The target was a nucleotide-binding alpha-beta plait domain from Asteraceae, and the binder was a 76-residue miniprotein.

Target sequence: MSWLLQVLLQGIPPNATIEDIERFLAGCDYDSSNIRLFFRQGASGSIRMALVNFLTPTAAMSAMITKNRGFCYNNQISMHVLQ

Starting binder: MSEEKKKEFLKLMIQFGNLLNEAVDSGKYDELYEKVKEKLKKMVKVFKKADSKKITDKLLKQVKAYLEKYKKAAAQ

Here is the predicted structure of the unmutated complex.
């Protein structure tokens, strides 16, 4: 029935904390115990990303609808469903 | 049978979700983005009800057609 969906957040401020991600995702049904912040090497340096597990497919899709292109501080976040 | 169609519908929903970012790149992103977003909202409502009778072969075909239409628009 339910599938576990991961969503990758890109464009996060480089000094963002887990609390900043939780604030960005306020109202969404994500797994708060398993937020992963990391850096990936990009063309102009390290890129800050977050990987978030959502509790249901509808929770992940609702987050895409409501939060994609939203702002974390002055940074616009793009969200990508992995699979 | 109904679980297979629900799984296929989910895969199409994921493709619509990720199309939101492709629509940004098209230069027509405001209009196309809202069209994709509205279709995704409707699909989420259908999926949420858990009534597998509503996920028919006809609906899957319609959704696939919209997905291809929007992918083409985003590539222009």
């Amino acid at each position: 029935m339910s599938w576990l969906l991961q969503v990758l957040l890109q464009g996060i401020p480089p000094n963002a904390t887990i609390e900043d991600i939780e604030r960005f995702l306020a109202g969404c049904d994500y797994d708060s115990s398993n937020i992963r912040l990391f850096f990936r090497q990009g063309a102009s340096g390290s890129i800050r990303m977050a990987l978030v597990n959502f509790l249901t497919p509808t929770a992940a899709m609702s987050a895409m609808i409501t939060k994609n292109r939203g702002f974390c501080y002055n940074n616009q976040i793009s969200m990508h469903v992995l699979q | 049978m109904s679980e297979e169609k629900k799984k296929e519908f989910l895969k199409l929903m994921i493709q619509f979700g990720n199309l939101l970012n492709e629509a940004v790149d098209s230069g027509k992103y405001d209009e196309l983005y809202e069209k994709v977003k509205e279709k995704l909202k409707k699909m989420v409502k259908v999926f949420k009800k858990a009534d597998s009778k509503k996920i028919t072969d006809k609906l899957l075909k319609q959704v696939k057609a919209y997905l291809e239409k929007y992918k083409k628009a985003a590539a222009q």

All structures and changes in binding described here came from computation, not from experiment.

## Candidate 1: L20W and N21H

Together, L20W and N21H gave a large predicted loss against the starting binder, the first parent. In helix 1, L20 had only grazed target M64 and N68, whereas tryptophan pressed against both and I65. H21 hydrogen-bonded to target S78 but gave up the asparagine's bonds to H80 and the M79 backbone. Binder Y33 also lost its bond to target N68. Either swap could have been responsible.

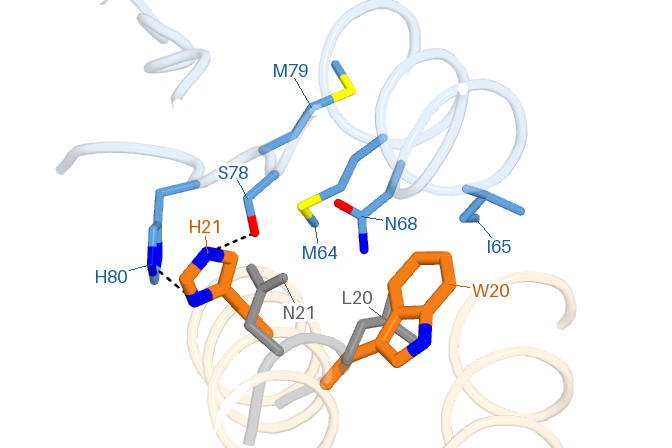
N21H and L20W near target M64, N68, S78 and H80, with old side chains gray, new ones orange and target residues blue. Only one of the repeated predictions is pictured each time, with dashes for its possible hydrogen bonds; the discussion ignores those that don't recur across predictions.

## Candidate 2: L20F

L20F alone was predicted to destabilize the complex severely. The ring rested against target N68, and the bond from binder Y33 to that residue again disappeared, as did binder N18's packing with target V81. An aromatic group here probably crowded its polar neighbors.

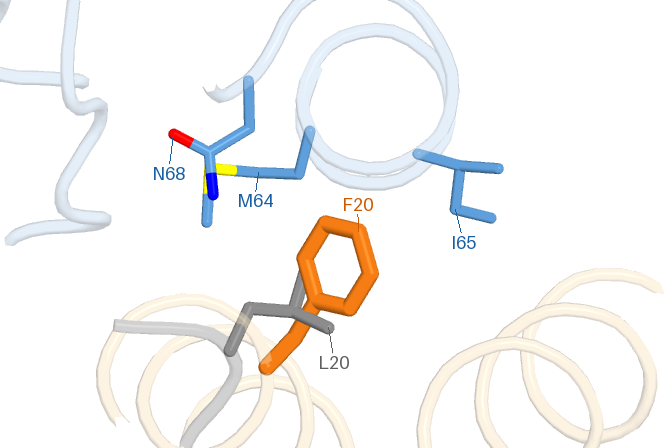
L20F beside target M64, I65 and N68.

## Candidate 3: N18S and S52K

N18S with S52K brought a predicted gain, and this candidate became the parent. N18, in helix 1, had lain against target V81 and hydrogen-bonded to its backbone; serine kept neither contact. Position 52, in helix 2, stayed off the target. Binder L20 and L40 gained packing with target M64 and M61 respectively, while binder V44 left M61. The helices may have settled more favorably, but neither swap could be credited alone.

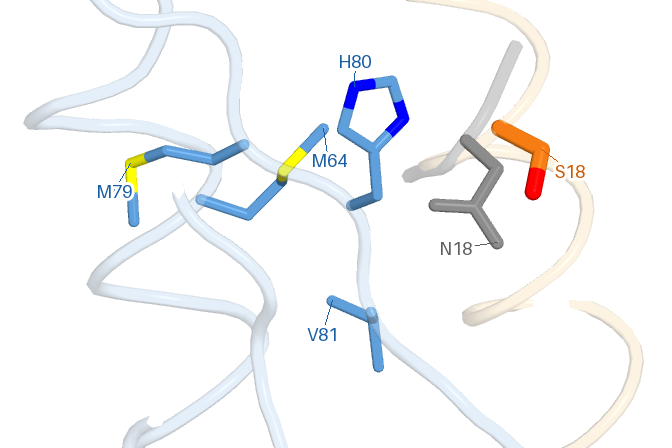
N18S near target M79, H80 and V81.

## Candidate 4: K41L and F47L

The candidate carrying K41L and F47L, both in helix 2, was expected to be a much weaker binder. L41 touched target I65 as lysine had. F47 had covered target P57 and T58, but leucine reached only T58. Aromatic rings stack well against proline, so losing that pairing was a plausible cause, though it was not isolated.

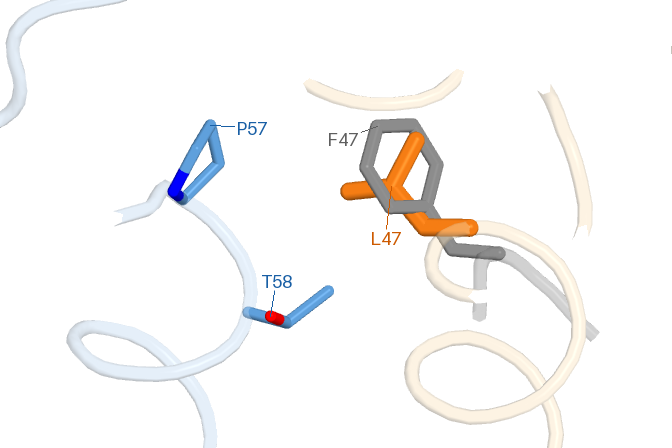
F47L with target P57 and T58.

## Candidate 5: L40Y and K48M

A large predicted loss followed L40Y and K48M. In the parent's helix 2, L40 had nestled against target M61 and I65, and K48 had lain along T58. The variant could not be placed reliably on the target, so crowding by the tyrosine remained only a conjecture.

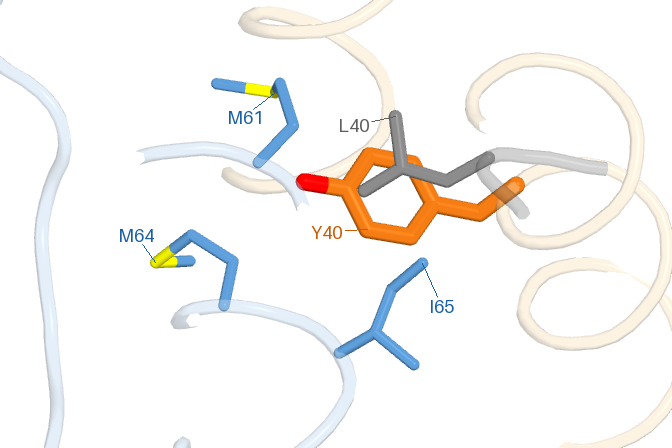
L40Y near target M61, M64 and I65.

## Candidate 6: V44S

V44S was predicted to destabilize the complex. Valine in helix 2 had made a nonpolar contact with target T58. Serine instead hydrogen-bonded to target S62, and the binder adopted a different pose. The new bond apparently did not make up for the lost packing.

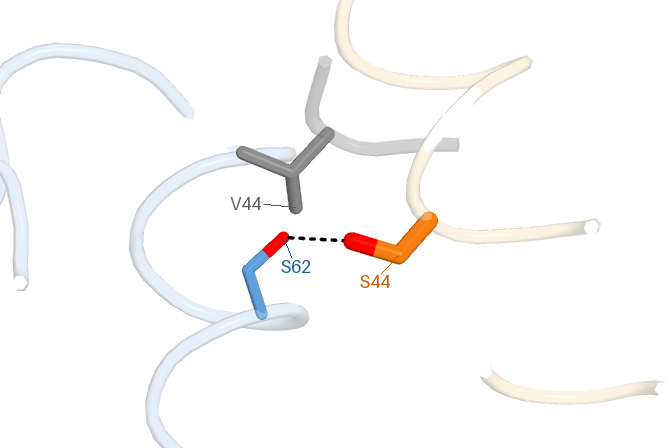
V44S near target S62, with the old binder laid onto the new pose.

## Candidate 7: Y66K

Y66K left predicted binding essentially unchanged and was not kept. Neither side chain at this helix 3 position engaged the target, which probably explained why so different a residue was tolerated.

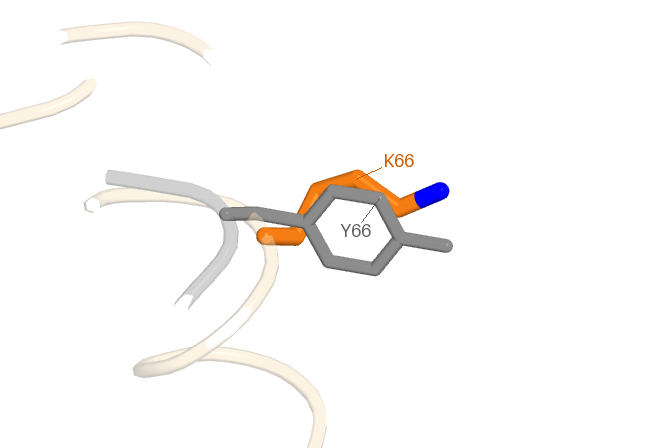
Y66K, with no target residue close enough to be drawn.

## Candidate 8: K7L and F47N

Combining K7L and F47N produced a predicted loss. K7, in helix 1, had leaned on target W3, a contact leucine did not keep. N47 still touched target P57 and added a hydrogen bond to T58. The binder shifted, bringing its M1 and F9 to target W3, while its L10 left target P57 and its N21 released the M79 backbone. The disturbance thus reached well beyond the two swaps.

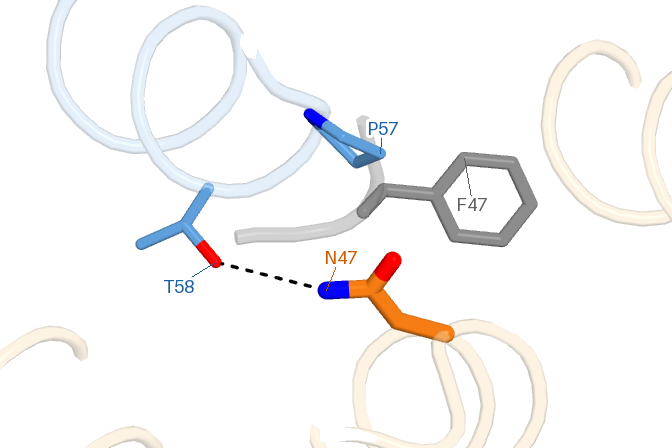
F47N with target P57 and T58, the old binder laid onto the new pose.

## Candidate 9: M13F and N21L

With M13F and N21L, the design was expected to be a far weaker binder. In helix 1, M13 had rested against target M61, and N21 had bonded to target N68, H80 and the M79 backbone. A leucine side chain cannot form such bonds, and phenylalanine is less pliable than methionine. No dependable pose emerged to show which mattered.

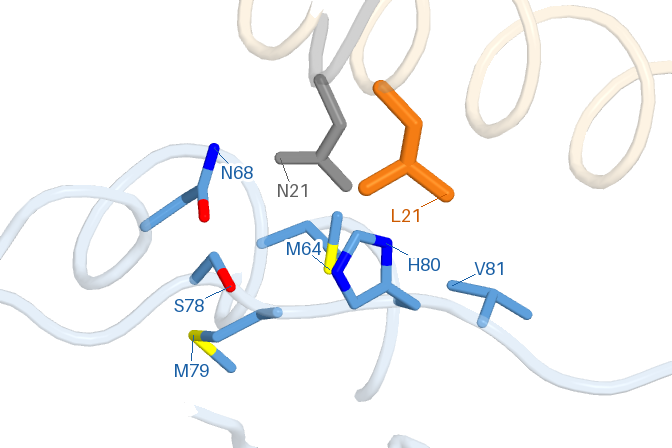
N21L among target N68, S78, M79 and H80.

## Candidate 10: I14V and G17R

I14V and G17R, both in helix 1, were predicted to destabilize the complex greatly. I14 had reached target L5, V81 and Q83, while G17 sat at the edge of contact with target M61 and M64. Valine shortened one hydrophobic side chain, and arginine put bulk and charge next to the methionines. Either could have hurt, but the variant's position was too uncertain to tell.

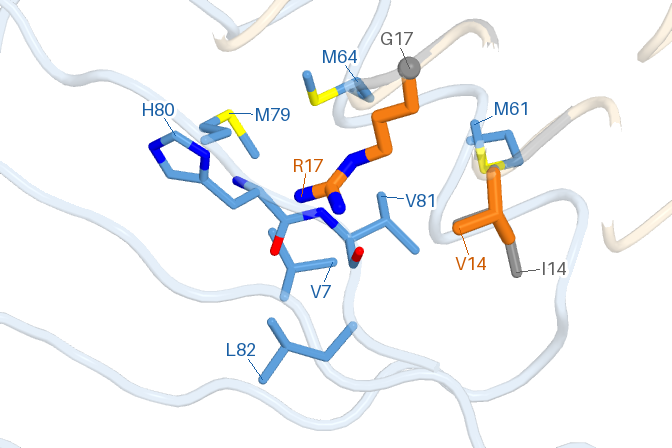
G17R and I14V near target M61, M64 and V81, with the variant laid onto the earlier design's pose.

## Candidate 11: V24A

V24A yielded a predicted gain and was carried forward in the new parent. Alanine in helix 1 kept the contact with target R69, which now also formed a salt bridge with binder D25 and a hydrogen bond with binder N21. N21 gave up its bond to target H80. The smaller side chain seemed to let the arginine reach these polar partners.

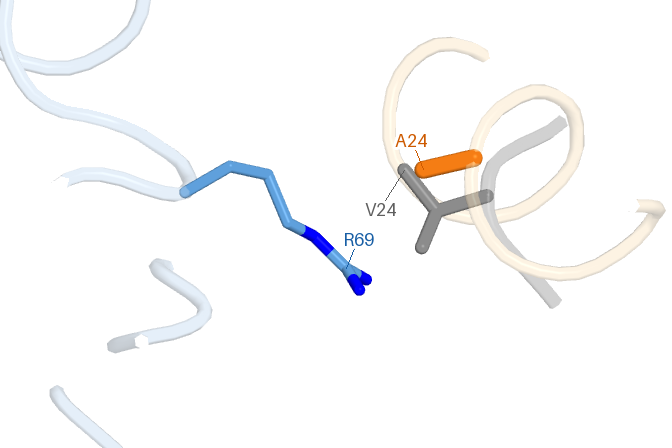
V24A beside target R69.

## Candidate 12: K41A

K41A was expected to make a weaker binder. Lysine had lain against target I65, which alanine scarcely reached. Binder N21 regained its bond to target H80, evidently without compensating. The long nonpolar stem of lysine had probably been providing useful packing.

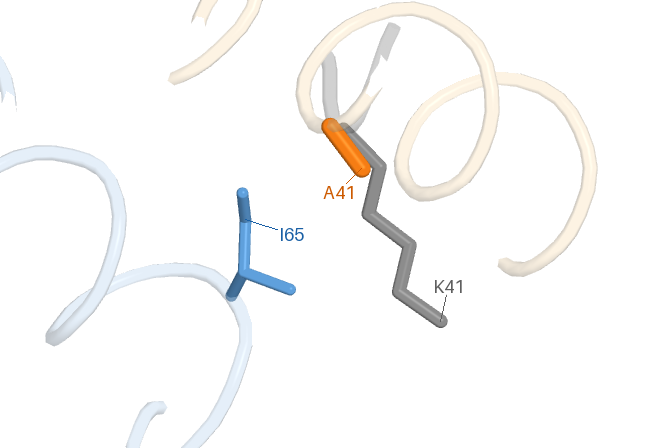
K41A beside target I65.

## Candidate 13: L20F and N21S

The pairing of L20F and N21S led to a large predicted loss. F20 made fuller contact than leucine, meeting target M64 and I65. S21 held the target's M79 backbone but lost N68 and R69. The pose shifted, and although the binder's A24 backbone bonded to R69, the D25 salt bridge, the Y33 bond to target N68 and the K7 contact with target W3 all vanished. L20F had already been costly alone in an earlier parent, so the serine's share was unclear.

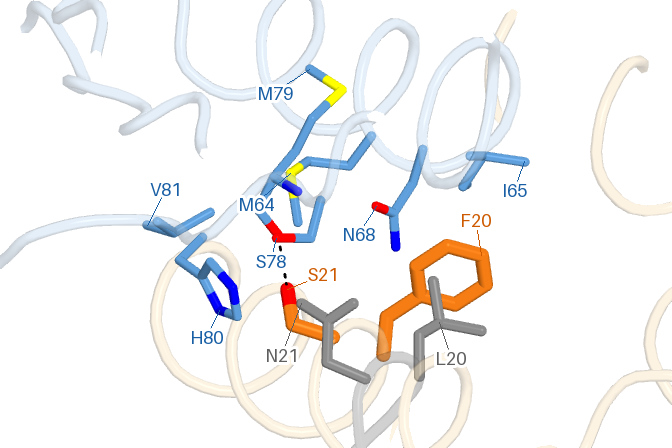
N21S and L20F near target M64, I65, N68 and M79.

## Candidate 14: S18N and N21S

S18N and N21S were together predicted to destabilize the complex sharply. N18 recovered its contacts with target V81, and S21 bonded to target N68 and the M79 backbone but not R69. That arginine switched its salt bridge from binder D25 to D30, and binder Y33 lost its bond to N68. The rearranged network was apparently a poor substitute for the parent's.

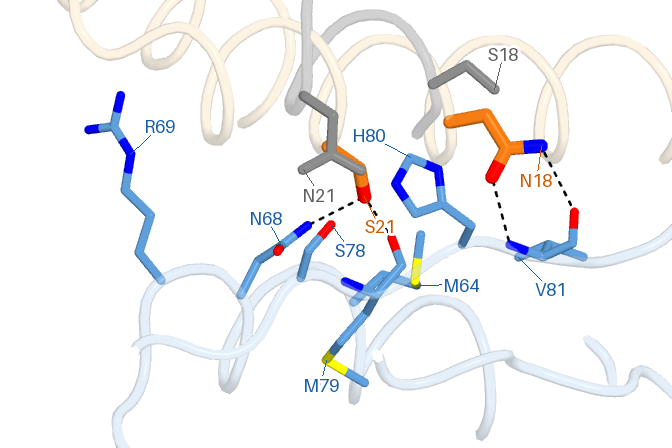
N21S and S18N near target N68, R69, M79 and V81.

## Candidate 15: F47H

F47H caused a large predicted loss on its own. In this parent the phenyl ring touched target W3, P57 and T58; histidine kept only T58. Binder N21 also traded target R69 for H80. As the leucine and asparagine variants had hinted, this patch seemed to prefer a large, nonpolar ring.

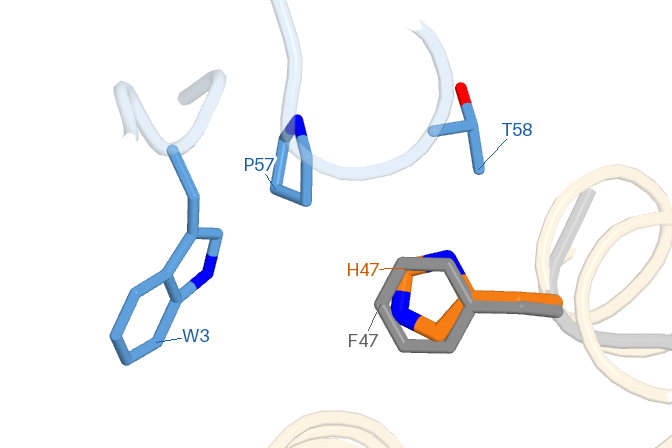
F47H with target W3, P57 and T58.

## Candidate 16: G17A

G17A made no appreciable difference to predicted binding, and the parent was retained. The added methyl group met target M64, binder I14 and V44 picked up target M61, and binder N21 bonded to target H80. There was evidently room for alanine, but the contacts did not explain why it brought no benefit.

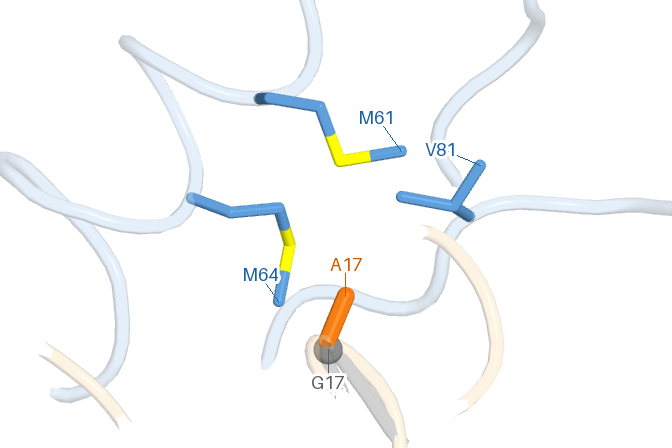
G17A near target M61, M64 and V81.

## Candidate 17: S18N and D30E

The candidate with S18N and D30E was expected to be a much weaker binder. N18 again bonded to the backbone of target V81. In helix 2, D30 had been clear of the target, and glutamate merely brushed R69, which lost its bond to binder N21. Both returns to N18 had now coincided with that broken bond, although neither tested the swap alone.

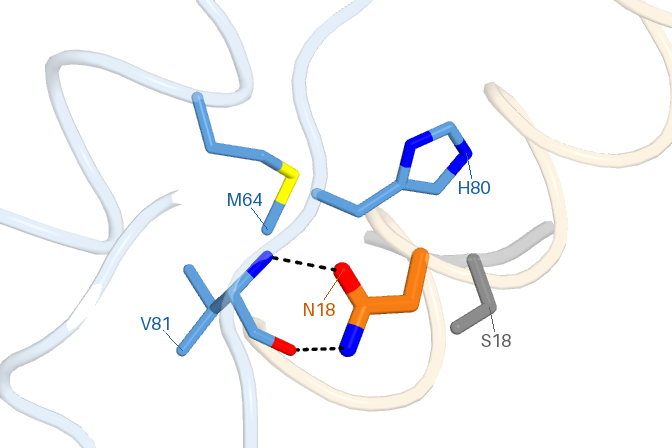
S18N near target M64, H80 and V81.

## The resulting design

Candidate 11, carrying N18S, V24A and S52K, was the best overall, with a large predicted gain over the start and a confidently modelled interface.

Final binder: MSEEKKKEFLKLMIQFGSLLNEAADSGKYDELYEKVKEKLKKMVKVFKKADKKKITDKLLKQVKAYLEKYKKAAAQ

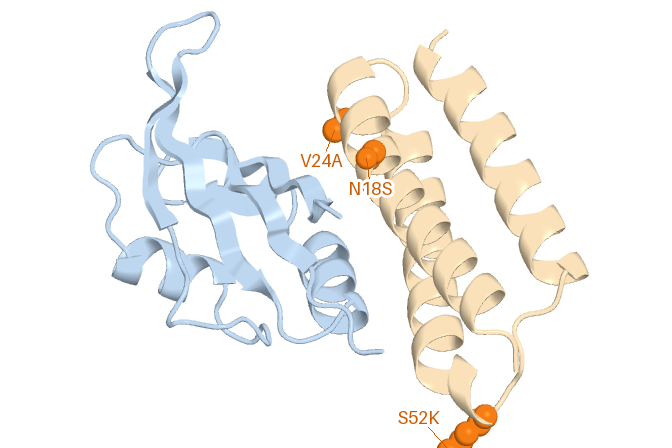
The whole final complex, with the target pale blue, the binder pale orange and side chains that differ from the start as orange spheres.

## What the target wanted

The predictions favored nonpolar packing from the binder's first two helices. F47, best left as phenylalanine among the residues tried, covered target W3, P57 and T58, supported by binder K7, L10, V44 and K48. Binder M13 and L40 met target M61, and I14 met V81 and Q83. Target I65 was covered by L40 and the long side chains of K37 and K41.

Beside this packing, the predictions favored a polar network: binder N21 bonded to target N68, R69 and the M79 backbone, Y33 bonded to N68, and a small residue at binder position 24 accompanied the salt bridge from D25 to R69. Binder position 17 accepted glycine or alanine, and serine at 18 was preferred to asparagine, though only in paired swaps.

The changes to avoid were aromatic bulk at binder position 20, a small polar residue at 44, truncation at 41 and replacement of F47. Every candidate that replaced N21 also had a large predicted loss, always alongside another swap. New contacts seldom helped when the existing ones were disturbed.